Minibinder design against Lactobacillus glycinamide ribonucleotide synthetase

The target is glycinamide ribonucleotide synthetase from Lactobacillus, an enzyme of purine biosynthesis, possibly represented here by a single domain. The site combines a hydrophobic helix face, neighbouring strands and arginine-bearing loops.

Target sequence: MPRVKNDFAELIDAAVNHEKLPEIEENDQSVLGVVVCSKGYPTHPAPNVKIGKLPEGTNTYIDYANVKGDLDNLTGDGGRLFMVISEADNLVQAQDNVYSYLSKLDLPDCFYRHDIGNRALRD

Starting binder, 69 residues: SEEEEYRARLRRLVEAALEVVEEAAPRGVVPLSEVRRRLEEVGGSPDDRRAAIRIMMMVANWEYGVAFQ

Structure prediction before any mutation:
Amino acid sequence: MPRVKNDFAELIDAAVNHEKLPEIEENDQSVLGVVVCSKGYPTHPAPNVKIGKLPEGTNTYIDYANVKGDLDNLTGDGGRLFMVISEADNLVQAQDNVYSYLSKLDLPDCFYRHDIGNRALRD
Amino acid sequence: SEEEEYRARLRRLVEAALEVVEEAAPRGVVPLSEVRRRLEEVGGSPDDRRAAIRIMMMVANWEYGVAFQ
């Protein structure tokens, strides 16, 4: 699929140029992440999106992708900017942790999916 | 070159991981043990496989809307 292959070439470039990130723990925990994208993604992602300093998370961490600047003054470079991740005892908790964190952000030029995890939790 | 070989290897790993995601997508949760097992079959270093999982998670998020266990 050209979409999938082309879509992650940029992420491969980021991995080549970044320090190693911690491995996701191999345990019974659930892992949920939500990617924050620049407005207009995927067709016309806005460049130079102001992010600033992301607040500290409770039971969440950030995996950075298409951002630049230092951690006190981040700018989005367009596309998939960063992912908020939680590893928790179950999916409900991981989902709550991530969306609680996201609700604190005021980034009008970014957006993310609000339904991550819903399908897995639906009986 | 070494960089080109690394990029190709990482692409293979990500593509293999996304096959597992695609199979699991209707359930909305992807078993990480299956992803890890599939990547071990492809090869590469532990660092390569960690990077591929990161990339897979970012791609899978928008495309498939999945979580992991």

All structures and reported effects on binding are computational predictions, not experimental measurements. Each candidate makes swaps in the best binder so far, called the reference.

Candidate 1. With R11A and W62P, the design scores below the reference. Binder Ala11 keeps target Phe8 but loses Ile12. Pro62 gives up the tryptophan's packing on target Tyr41 and Phe111 and its backbone hydrogen bond to Arg113, and the pose shifts.

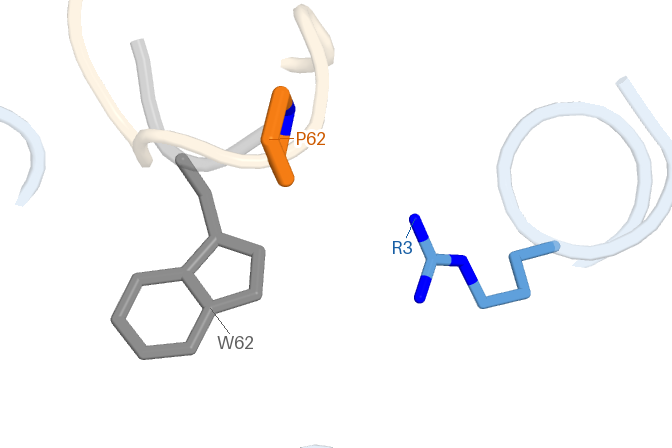
W62P near target Arg3, with the old binder laid onto the new pose, the old side chain gray, the new one orange and target residues blue. Each close-up shows one of several predicted models, with close polar atoms joined by dashes; the description keeps to bonds found in a majority of the models.

Candidate 2. R50K, M58W and E63D together outperform the reference in silico and are carried forward. Trp58, in the binder's third helix, retains the methionine's contacts, adds target Tyr64, Arg80 and Phe82, and hydrogen-bonds to target Asp63 and Arg80. Fuller packing plausibly helps, though binder Asp63 also gains a salt bridge to target Arg80. Lys50 preserves the bridge to target Glu23.

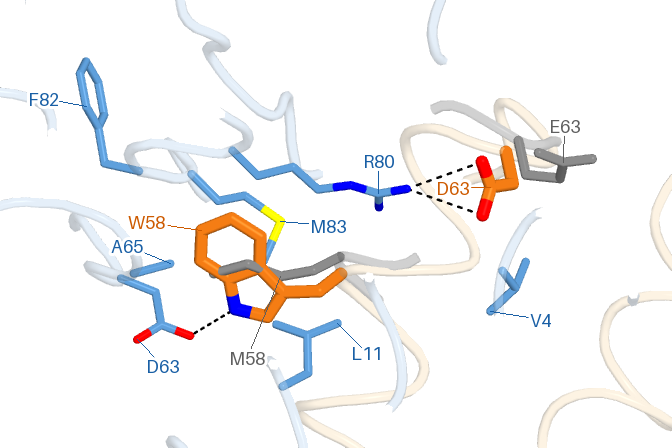
M58W and E63D with target Leu11, Asp63, Arg80, Phe82 and Met83.

Candidate 3. M57L with G65D gives a poorer predicted binder. Leu57 adds packing on target Met83. In the binder's loop, Asp65 forms salt bridges to target Arg113 and Arg119 but sits near the like-charged Asp115. That repulsion, or lost glycine flexibility, may outweigh the bridges.

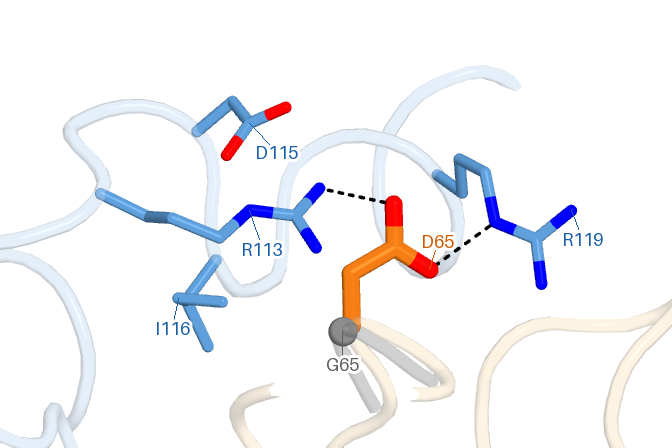
G65D with target Arg113, Asp115 and Arg119.

Candidate 4. R7L, E22D and L32M leave the score essentially level, and the reference stays. Binder Leu7 forfeits the salt bridge to target Asp13, Met32 settles against target Ile24, and Asp22 makes no lasting contact. The bridge seems dispensable, unless the new packing compensates.

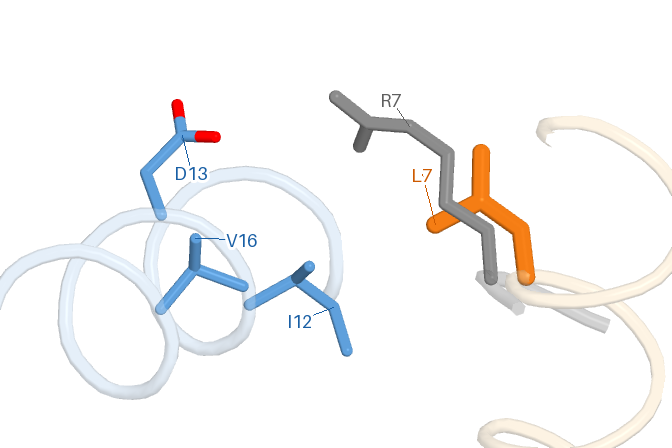
R7L with target Ile12, Asp13 and Val16.

Candidate 5. The combination of Y6K, W62P and Y64H scores far below the reference. Binder Lys6 still meets target Val16, but Pro62 abandons the tryptophan's contacts. His64 moves onto target Val35, Cys37, Tyr41 and Arg113, losing the backbone bond to Arg119. The loop appears to sit differently.

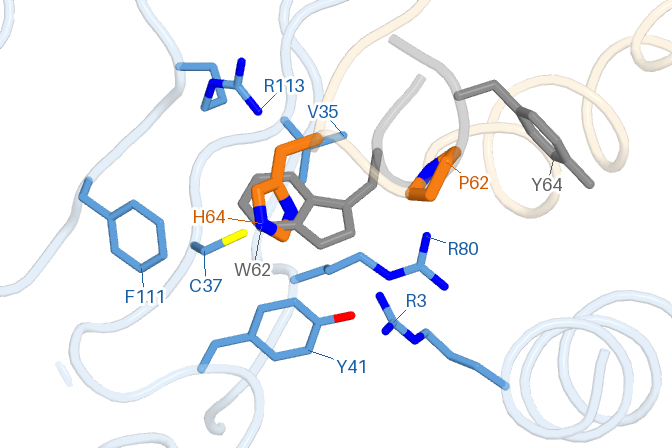
W62P and Y64H with target Val35, Cys37, Tyr41 and Arg113.

Candidate 6. V59A and W62L make a better predicted binder, which becomes the reference. Binder Leu62 keeps target Cys37, Tyr41 and the backbone bond to Arg113 while releasing Arg80, Phe111 and Tyr112. Ala59 only grazes the target, and binder Asp63 loses its salt bridge. Contacts do not explain the gain; smaller side chains may fit more easily.

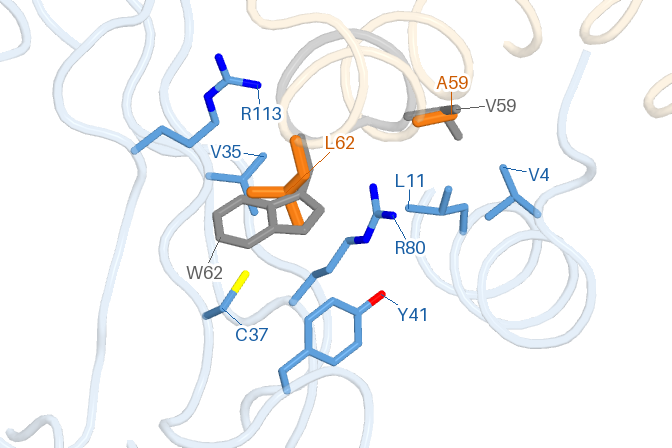
W62L and V59A with target Val4, Cys37, Tyr41 and Arg113.

Candidate 7. A design carrying R11A, D63E and G65N underperforms badly in silico. Ala11 still touches target Phe8, Glu63 pairs with target Arg3, and Asn65 bonds to the backbone of target Asp115 and Gly117. However, binder Tyr64 loses its bond to target Arg119, suggesting that replacing the glycine disturbs the loop.

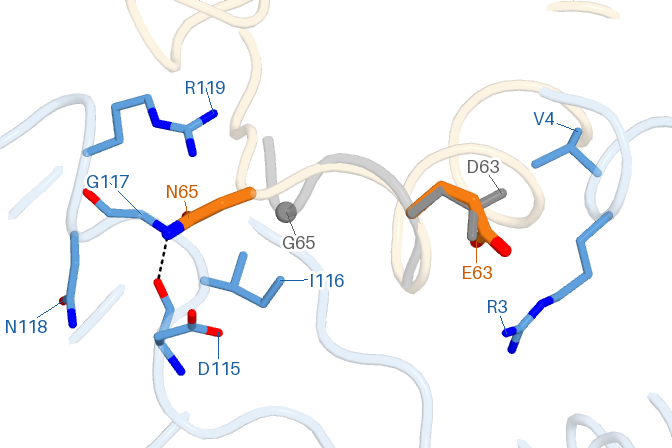
G65N and D63E with target Arg3, Asp115, Gly117 and Arg119.

Candidate 8. After E22D, K50P and Y64F, the score falls far below the reference. Binder Asp22 gains a salt bridge to target Arg3, while Phe64 loses the backbone bond to target Arg119. Position 50 has no stable contact before or after, but proline could strain the binder's third helix.

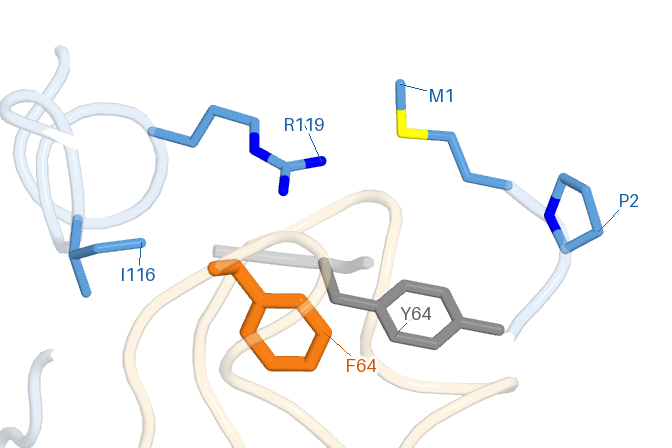
Y64F with target Ile116 and Arg119.

Candidate 9. R7I, E15G and L62F score on a par with the reference and are not kept. Binder Phe62 trades target Cys37 for Phe111, holding Tyr41 and Arg113, so either hydrophobic shape seems acceptable. Ile7 drops the bridge to target Asp13, and Gly15 stays peripheral.

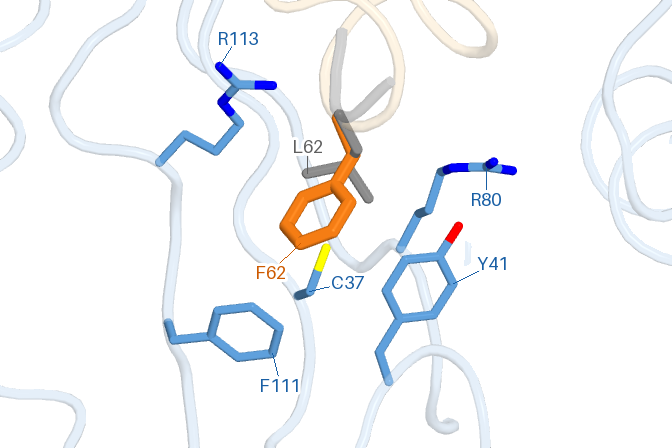
L62F with target Cys37, Tyr41, Phe111 and Arg113.

Candidate 10. L18F, N61M and G65Y yield a much poorer predicted binder. Met61 cannot reproduce the asparagine's hydrogen bonds to the backbone of target Gly33 and Val35, a likely cost. Tyr65 adds bulk against target Arg113 and Ile116, Phe18 brushes target Val4, and binder Trp58 loses target Tyr64 and Arg80.

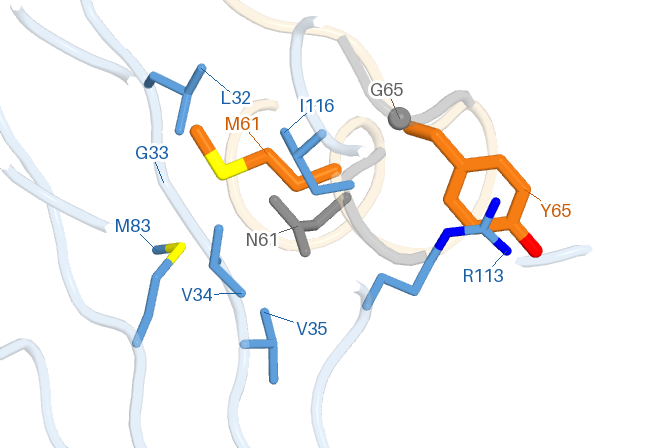
N61M and G65Y with target Gly33, Val35, Arg113 and Ile116.

Candidate 11. R11H, E15Q and N61D make no appreciable difference in silico, so the reference stands. Binder Asp61 loses the bond to target Gly33 but keeps the one to Val35, which may suffice. His11 and Gln15 both rest on target Phe8, with His11 also reaching Ile12.

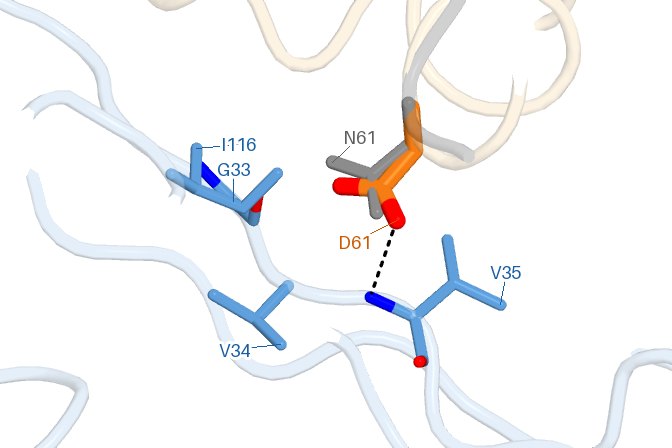
N61D with target Gly33, Val34 and Val35.

Candidate 12. Pairing L18P with F68Y scores far below the reference. The complex cannot be modelled reliably, so contacts offer no explanation. Binder Leu18 has no persistent target contact in the reference, but a proline there could disrupt the first helix.

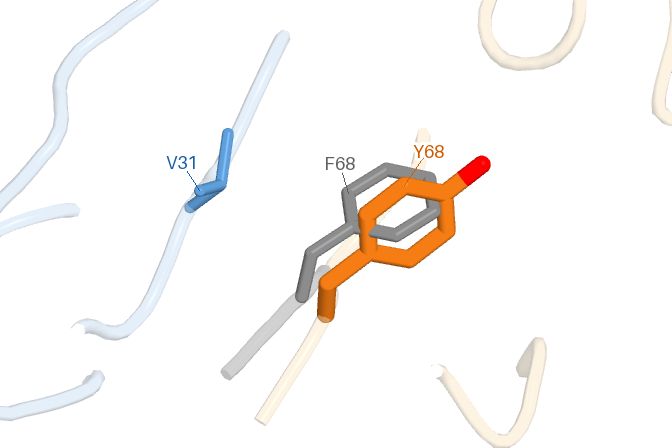
F68Y with target Val31.

Candidate 13. With E19G, D63L and F68W, predicted binding is about unchanged and the reference is retained. Trp68, on the binder's second strand, keeps the backbone pairing with target Val31 and adds packing there. Leu63 skims the target, and Gly19 stays clear of it.

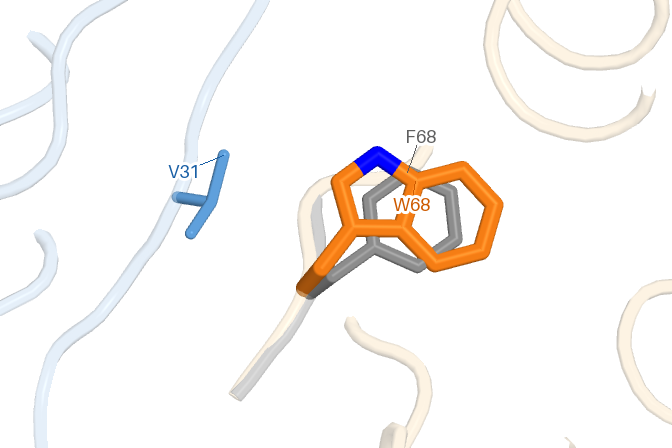
F68W with target Val31.

Candidate 14. R11Q, K50E and F68Y score above the reference and replace it. Binder Gln11 still lies on target Phe8, Tyr68 still pairs with target Val31, and Glu50 lightly touches target Glu23 and Ile24. These similar contacts leave the gain unexplained, but tolerance of Tyr68 points to the proline as the problem in candidate 12.

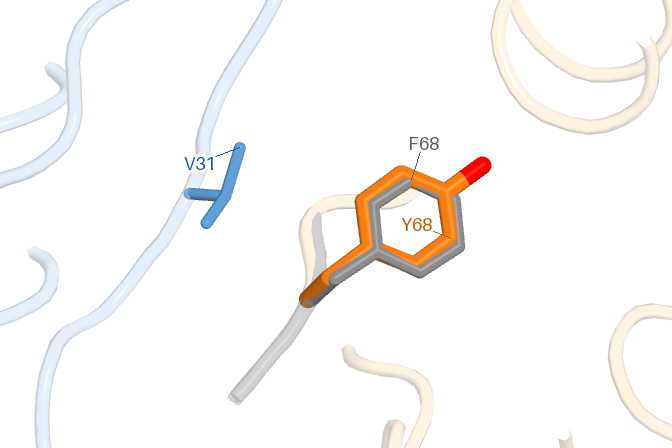
F68Y beside target Val31.

Candidate 15. G28W, R54V and L62E underperform by a wide margin in silico. Binder Glu62 exchanges hydrophobic packing for salt bridges to target Arg3 and Arg80. Val54 loses the bridge to target Asp63. Trp28 lies against target Arg119, and three backbone bonds to target Arg119 and Ala120 vanish, possibly through crowding.

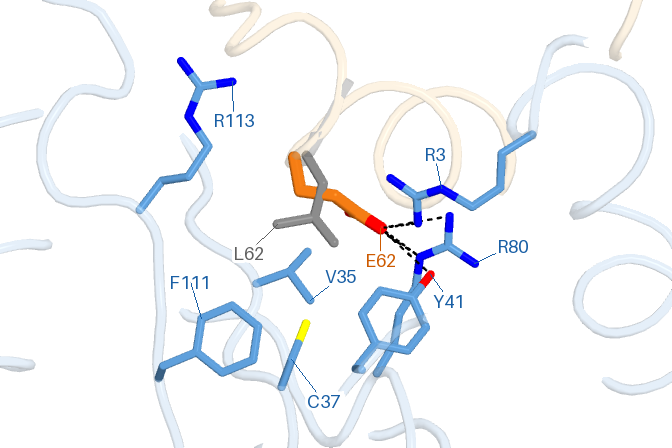
L62E with target Arg3, Cys37, Tyr41 and Arg80.

Candidate 16. The design with A59F, N61D and Y64I is a far poorer predicted binder. Phe59 adds packing on target Val4, Phe8 and Leu11, while Asp61 and Ile64 keep bonds to target Val35 and Arg119, respectively. Since Asp61 is tolerated in candidate 11, bulk at 59 or branching at 64 is the likelier cause.

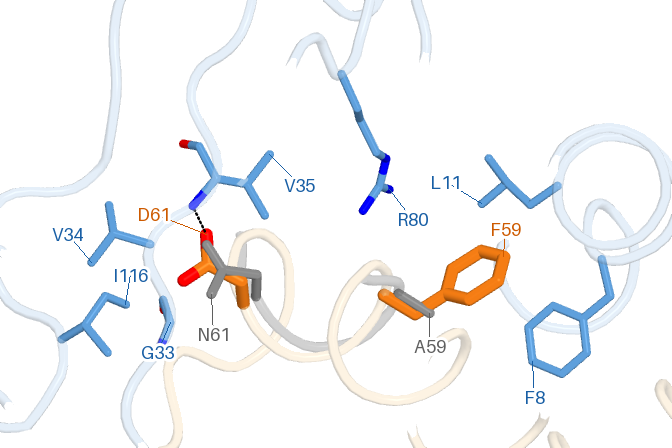
N61D and A59F with target Phe8, Leu11 and Val35.

Candidate 17. R54V plus Y64K scores about even with the reference, which stays. Binder Val54 gives up target Leu21 and the bridge to target Asp63, packing on Pro22 instead. Lys64 preserves the backbone bond to target Arg119. Neither original side chain looks essential, which suggests G28W or L62E drives the loss in candidate 15.

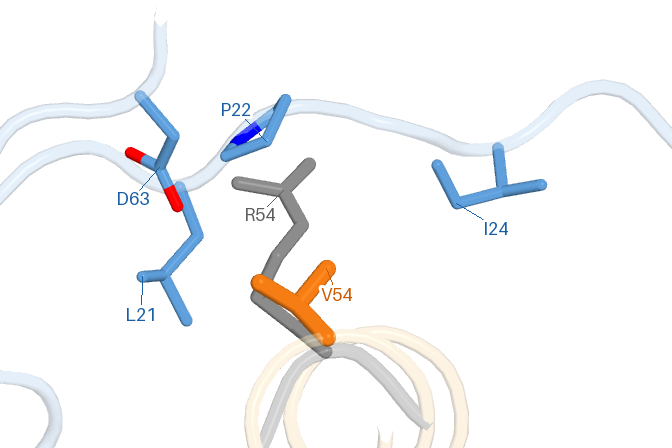
R54V with target Leu21, Pro22 and Asp63.

Candidate 18. Combining W58M, A59S and L62P puts the score far below the reference. Binder Met58 loses packing on target Tyr64 and the hydrogen bond to target Asp63, while Ser59 gains a backbone bond to target Arg80. Pro62 keeps its bond to target Arg113 but sheds packing there and on Cys37. Poorer filling or a stiffer loop could be responsible.

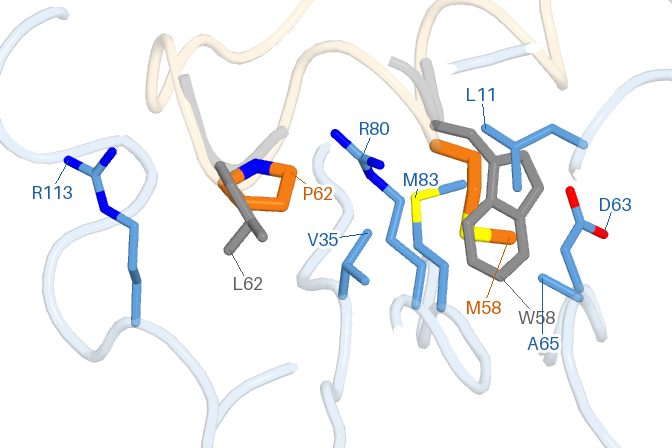
W58M and L62P with target Leu11, Asp63, Met83 and Arg113.

Candidate 19. R54K and N61P sharply underperform the reference in silico. Binder Lys54 keeps the bridge to target Asp63, whereas Pro61 loses the hydrogen bonds to target Gly33 and Val35. Position 54 tolerates even valine, so the proline is the probable cause.

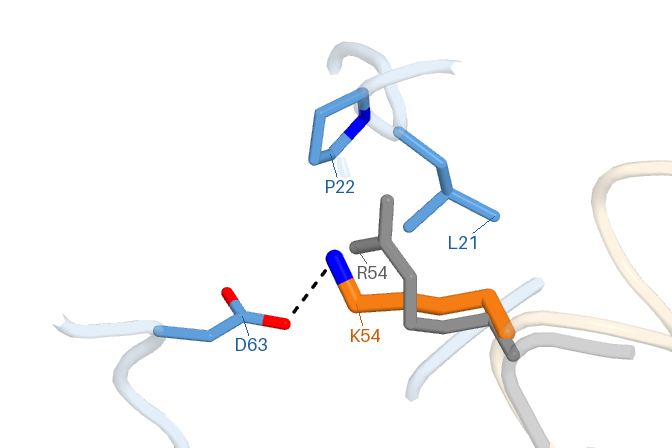
R54K with target Leu21, Pro22 and Asp63.

The best design is candidate 14, a far better predicted binder than the start, with a confidently modelled interface. It carries R11Q, K50E (following R50K), M58W, V59A, W62L, E63D and F68Y.

Final binder: SEEEEYRARLQRLVEAALEVVEEAAPRGVVPLSEVRRRLEEVGGSPDDREAAIRIMMWAANLDYGVAYQ

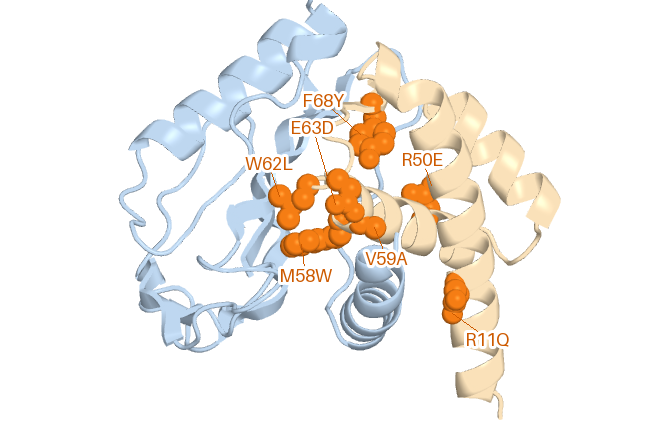
The final complex, with the target pale blue, the binder pale orange and side chains that differ from the start as orange spheres.

For this target, the predictions favor a large aromatic at binder position 58, among target Leu11, Val35, Phe82 and Met83, and a small alanine at 59. Position 61 suits asparagine or aspartate, hydrogen-bonding to the target's Val35 backbone. Position 62 suits leucine or phenylalanine against target Tyr41 and Arg113, and 65 is best left as glycine. The binder's first helix and Ile55 cover the helix bearing target Phe8 and Ile12. Backbone bonds join binder Tyr64 to target Arg119 and binder 68 to target Val31, where all three aromatics tried are tolerated.

The predictions disfavor designs with proline at binder 18, 50, 61 or 62, bulk at 28 or 59, or glutamate at 62, and extra salt bridges do not reliably help. Because every candidate combines swaps, these single-position preferences remain inferences.